A methionine on a helix of the target, a carrier domain-containing protein from Actinomycetes, lay at the center of the site covered by an 84-residue minibinder. Structures and effects on binding were all computed, not measured.

Target sequence: MNTVEELCTLISSKITWGRGEEPQQLSPDTPLLEQGLLDSLSIMQIVAALDAQAGIVLPDTEIVAANFRSPQALWGVVENIRAGAAL

Starting binder sequence: SSSKEVKRAMVRLNPRLAEENPEFAHRLARIYSKMIHADEEGMKRALRELISLLEEMIREGDFPPRLLEKIKELREMAKRRLAQ

Predicted starting complex, target first:
């Protein structure tokens, strides 16, 4: 995973879109929590997908509301983990 | 730590569980949320809830054999952590 746009796609794939509702194309600044797009299941599935598909294991300390407020916020965590892995 | 191992196993189980029973998957996810920032007392309460949920899944019994095996493995892992 190399771009925030790839993360937007991953996040969108774990949202349960409502009946008759088309999947929303997410932007890095989409207010995920404010718009009610994530619940405990979607957050857990995003965490699982980052691990299985991107090799990104989120530390528990990073699984907080602030980091799931938008794709950009979560991307900041992903970048920090990638930078730490390179050390 | 064995708490990290329990949480990681829950994360890996949940997508498979959601395919078979979305209601159990939601309940598992809610317990996981309680564990993330729990102190030791909160962790032990969540582990007891987790064990109870997993035993309910085993009794309901309609899961594919390999998934049922993973459910049982997680139950034992949670019991070991609770006993610490």
């Amino acid at each position: 995973m190399n771009t925030v746009e790839e993360l937007c796609t991953l996040i969108s794939s774990k949202i349960t879109w409502g009946r008759g509702e088309e999947p929303q194309q997410l932007s890095p600044d989409t207010p995920l929590l404010e718009q009610g797009l994530l619940d405990s299941l979607s957050i857990m599935q995003i965490v699982a997908a980052l691990d299985a598909q991107a090799g990104i294991v989120l530390p528990d300390t990073e699984i907080v509301a602030a980091n799931f407020r938008s794709p950009q916020a979560l991307w900041g965590v992903v970048e920090n983990i990638r930078a730490g892995a390179a050390l | 730590s064995s708490s990290k191992e329990v949480k990681r196993a829950m994360v890996r189980l949940n997508p498979r569980l959601a395919e078979e029973n979305p209601e159990f998957a939601h309940r598992l996810a809610r317990i996981y949320s309680k564990m993330i920032h729990a102190d030791e007392e909160g962790m032990k309460r969540a582990l007891r809830e987790l064990i109870s949920l997993l035993e309910e899944m085993i009794r309901e019994g309609d899961f594919p054999p390999r998934l049922l095996e993973k459910i049982k493995e997680l139950r034992e892992m949670a019991k070991r952590r609770l006993a610490q």

That methionine, M44, was surrounded by V11 and N14 from helix 1 of the binder and by A29 and Y32 from helix 2. Each variant was compared with the working design, meaning the best sequence up to that point.

K7I, in binder helix 1, sent computed binding sharply down. The lysine had rested against target D60 and formed a salt bridge with it, which isoleucine cannot do. The variant could not be placed reliably on the target and was dropped.

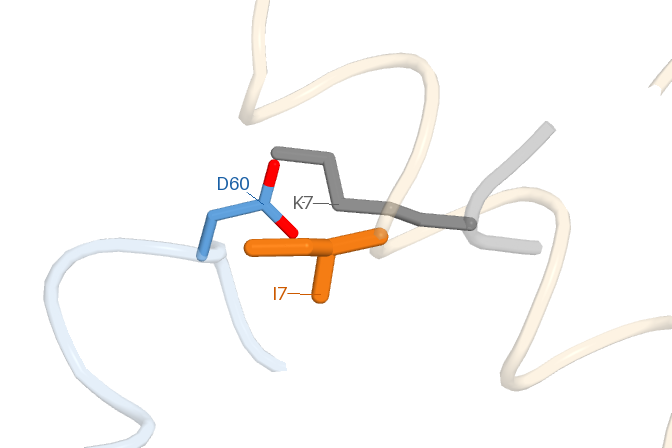
K7I beside target D60, with the old side chain in gray, the new one in orange and the target in blue. Each close-up shows one of several predicted models, with close polar atoms joined by dashes; the description keeps to bonds found in a majority of the models.

P15A/R30K/I36K scored far below the working design. Binder P15, in helix 1, had touched target A48, while in helix 2 R30 had grazed target S40 and I36 had leaned on target I63. No dependable complex emerged. A charge beside the nonpolar I63 may have been costly, but the three substitutions were not tested separately.

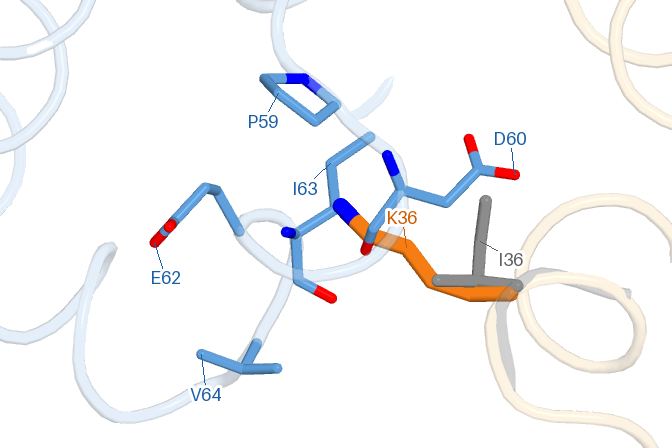
I36K laid onto the earlier design's pose, near target D60, I63 and V64.

K7E was predicted to be highly damaging and left the binding mode uncertain. The lysine that had paired with target D60 became an acid, plausibly turning attraction into repulsion.

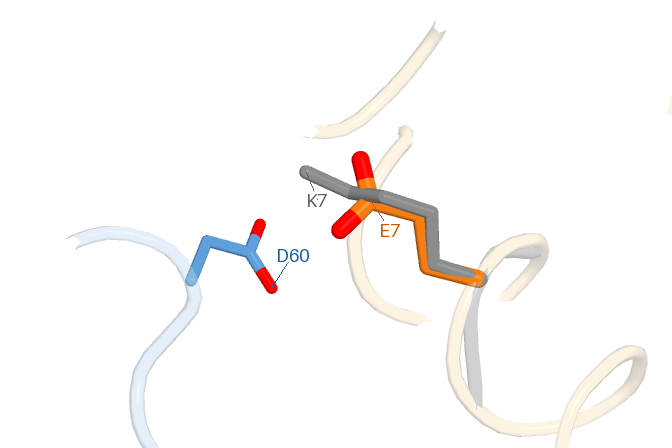
K7E overlaid on the earlier design's pose, next to target D60.

P22R, in helix 2, was predicted to boost binding. Proline had made no lasting contact, whereas arginine hydrogen-bonded to T16 in a target loop and lay against target L41. Its long stem and polar tip seemed to suit this mixed surface, and P22R entered the working design.

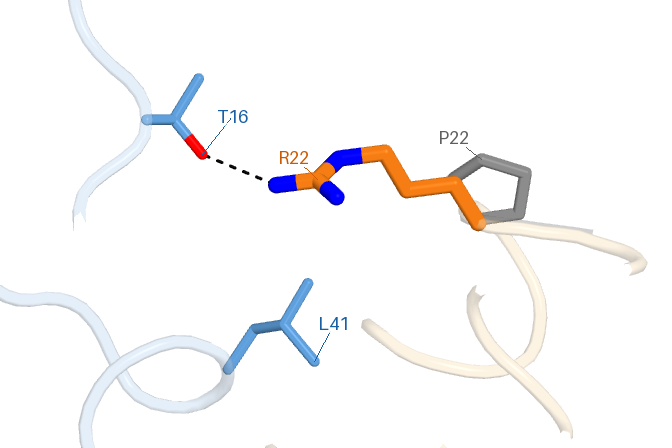
P22R with target T16 and L41.

For M10K, in helix 1, the predicted effect was strongly negative. Binder M10 had only brushed target M44, and the variant had no trustworthy placement, so contacts explained little. A charge may have been unwelcome near that methionine or within the binder's own fold.

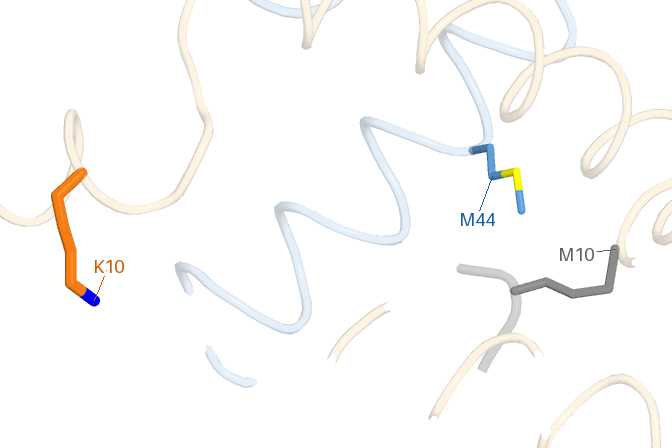
M10K laid onto the earlier design's pose, beside target M44.

S33N, in helix 2, was predicted to diminish binding. The serine's hydrogen bond to target S40 was lost, and asparagine, although also polar, offered only a glancing contact in return.

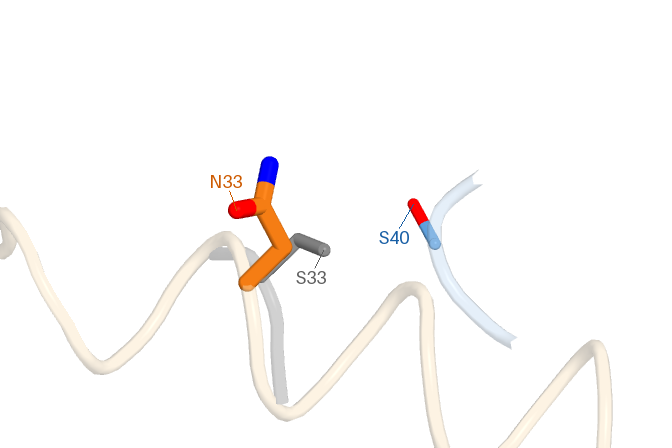
S33N next to target S40.

With H37F, in the loop after helix 2, computed binding went down. Both rings rested on target V64, but only histidine hydrogen-bonded to the backbone of target I63. Phenylalanine's ring has no polar atom, which probably accounted for the drop.

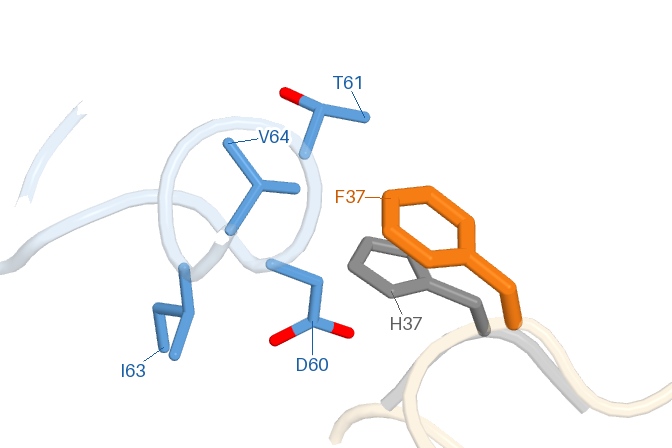
H37F among target D60, T61, I63 and V64.

A29Y, in helix 2, scored far below the working design. Alanine had nestled against target S40, L41 and M44, and with tyrosine no convincing complex formed. The ring was most likely too large for that space.

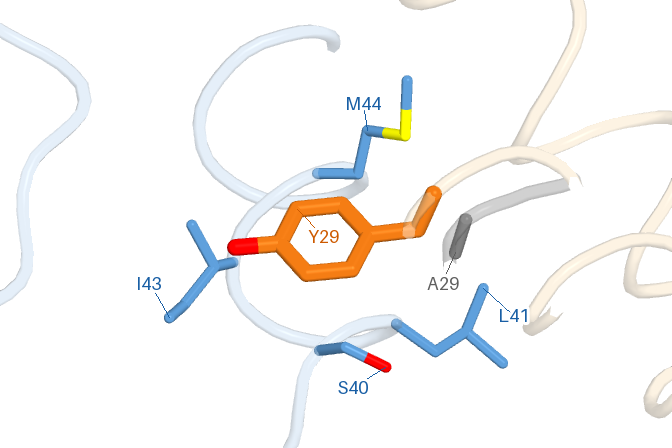
A29Y facing target S40, L41, I43 and M44.

A25M, one helical turn earlier, was predicted to be severely damaging. Alanine had only skimmed target L41, and the variant's position on the target was unresolved. Crowding was a possible cause, though the contacts did not establish it.

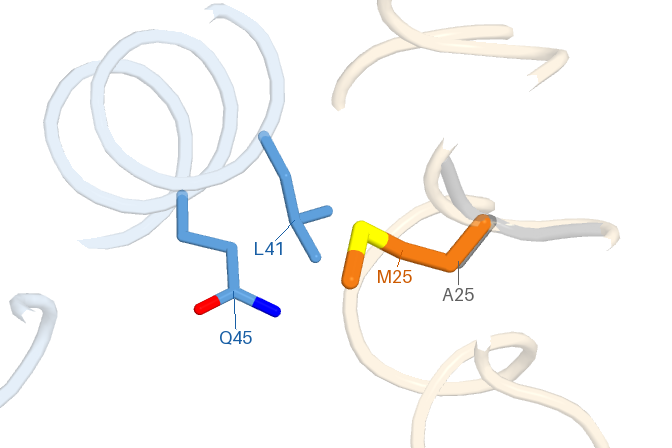
A25M overlaid on the earlier design's pose, near target L41 and Q45.

S33I drove computed binding sharply up and was carried forward. Isoleucine exchanged the hydrogen bond to target S40 for packing against the same residue, while binder K7 stopped packing against target D60 but kept its salt bridge. Given the result with the similarly sized asparagine, a branched, nonpolar side chain appeared to fit better here than a polar one.

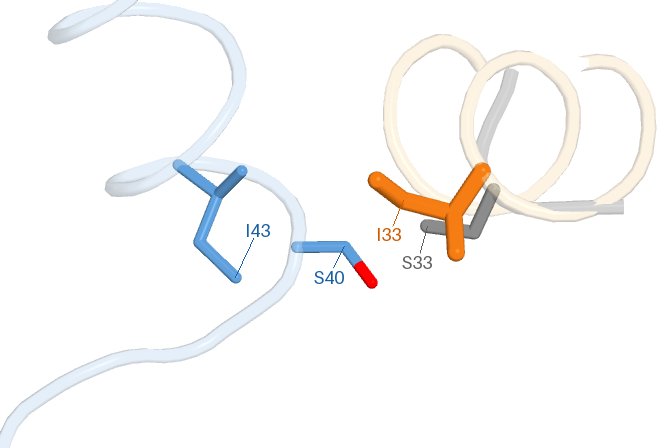
S33I with target S40 and I43.

The predicted effect of R30D, in helix 2, was positive. Arginine had hardly reached target S40, but aspartate hydrogen-bonded to it, perhaps supplying the polar partner that binder S33 had once been. Elsewhere, binder R8 gained contact with target V57, and binder H26 with target D39. The substitution was kept.

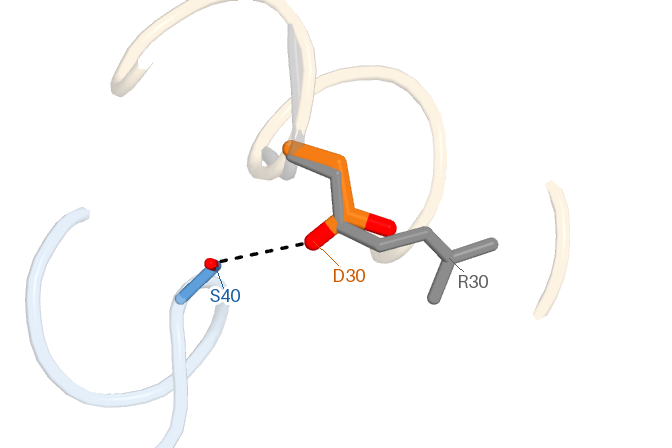
R30D beside target S40.

K7M scored below the working design. The salt bridge to target D60 disappeared, and methionine found no stable contact to replace it. Together with the isoleucine and glutamate variants, this suggested that the positive charge mattered, since a long, flexible chain alone was not enough.

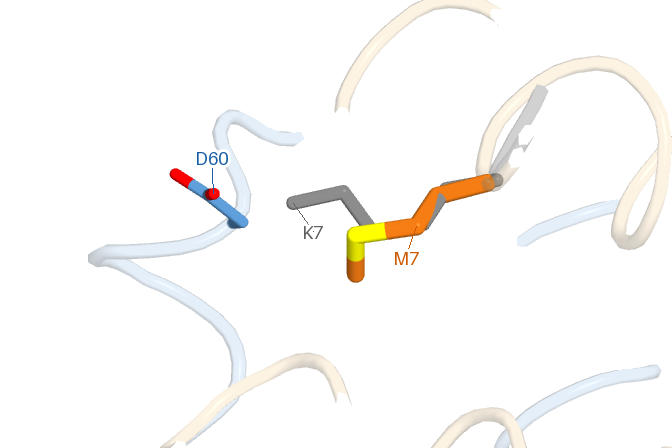
K7M near target D60.

I33W was predicted to diminish binding. Tryptophan reached beyond target S40 to I43 and I63, while binder H26 lost its contact with target D39. Touching more of the target did not help, possibly because the bulky ring disturbed the fit nearby, and isoleucine stayed.

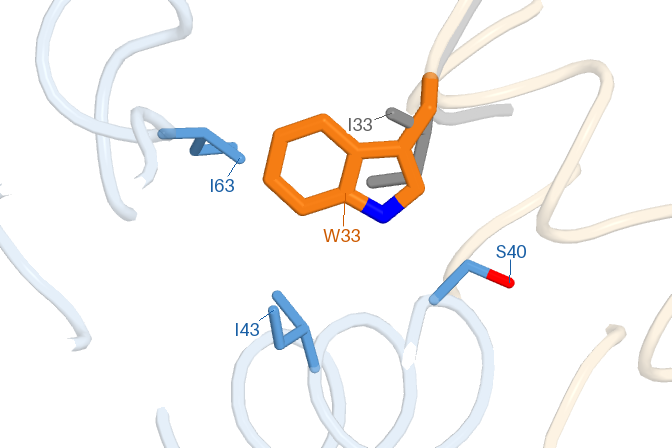
I33W against target S40, I43 and I63.

N14M/Y32W/I36V was predicted to be advantageous and became the working design. In helix 1, binder N14 had touched only target M44, whereas methionine also met L41, Q45 and A48. In helix 2, tryptophan kept tyrosine's contact with target M44 and added I43, V47 and I63, and valine preserved isoleucine's contacts with target D60 and I63. Binder R22 lost its packing against target T16, though not its hydrogen bond, and binder H26 parted from target D39. Fuller coverage of the hydrophobic patch was a likely reason for the gain, but no single substitution could be credited.

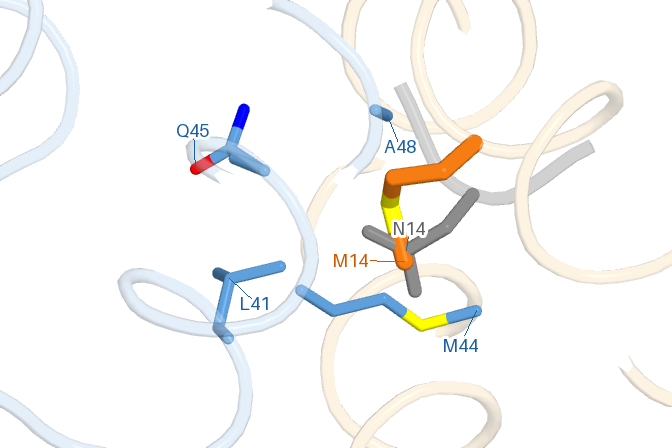
N14M with target L41, M44, Q45 and A48.

R22F left computed binding essentially unchanged. Phenylalanine still lay on target L41 but could not hydrogen-bond to T16, and the bond from binder D30 to target S40 also vanished. The contacts did not reveal why these losses cost so little. Arginine was retained.

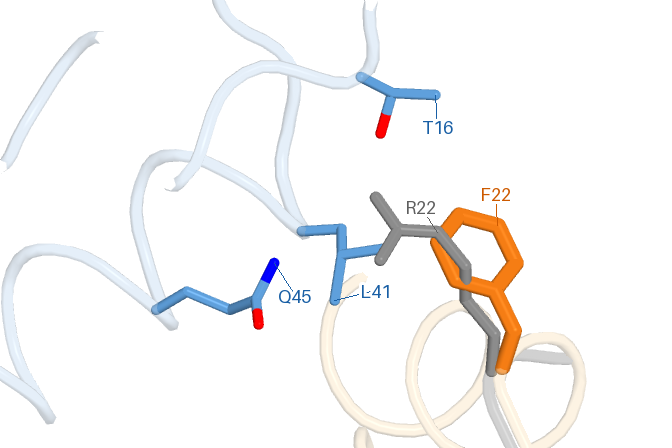
R22F near target T16, L41 and Q45.

R8K, in helix 1, was predicted to be tolerated, scoring about level with the working design. Arginine had formed a salt bridge with target D51 and touched V57. Lysine held neither contact, and binder D30 lost its hydrogen bond to target S40. These interactions may have contributed little in this setting, and the substitution was not adopted.

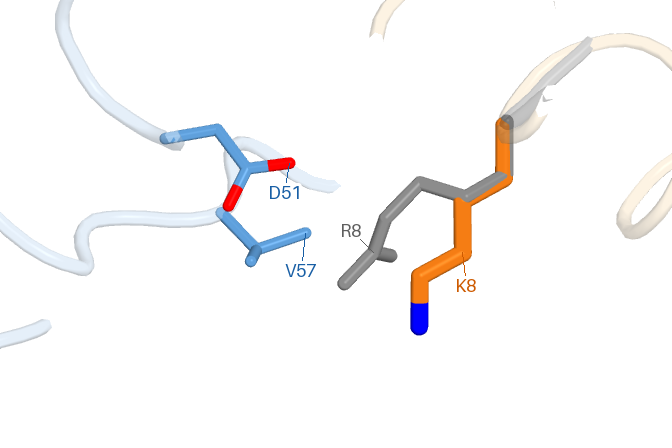
R8K beside target D51 and V57.

The best design overall carried N14M/P22R/R30D/Y32W/S33I/I36V. It scored far above the starting binder, and its interface was modelled with confidence.

Final binder sequence: SSSKEVKRAMVRLMPRLAEENREFAHRLADIWIKMVHADEEGMKRALRELISLLEEMIREGDFPPRLLEKIKELREMAKRRLAQ

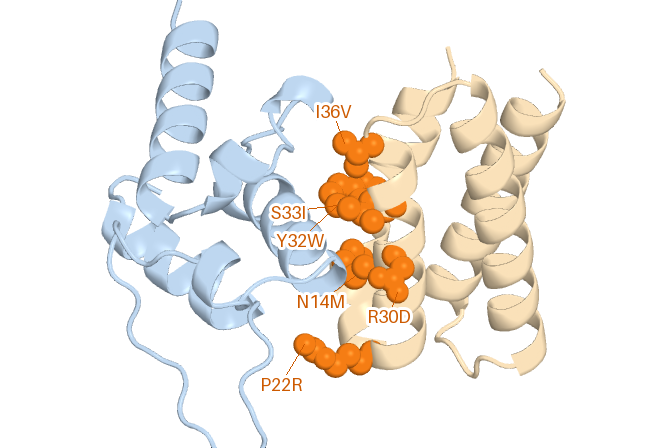
The whole final complex, with the target in pale blue, the binder in pale orange and side chains that differ from the start as orange spheres.

The predictions favored a binder that covered target M44 and its neighbors with nonpolar side chains sized to the available room. Binder M14 and W32, tested only together with V36, spread widely over that patch, with V11, P15 and L28 alongside. Isoleucine was the best residue tried at binder position 33, against target S40, and positions 25 and 29 did better as alanine than with the larger residues tested.

Around this core, the predictions favored a positive charge at binder position 7 for target D60, histidine at 37 for the backbone of target I63, and aspartate over arginine at 30, beside target S40. Position 22 accepted arginine or phenylalanine, both reaching target L41, and position 8 accepted arginine or lysine. The substitutions to avoid were those that removed or reversed the charge at 7, put lysine at 10, added bulk at 25 or 29, placed asparagine or tryptophan at 33, or gave up the hydrogen bond at 37, along with the combination P15A/R30K/I36K.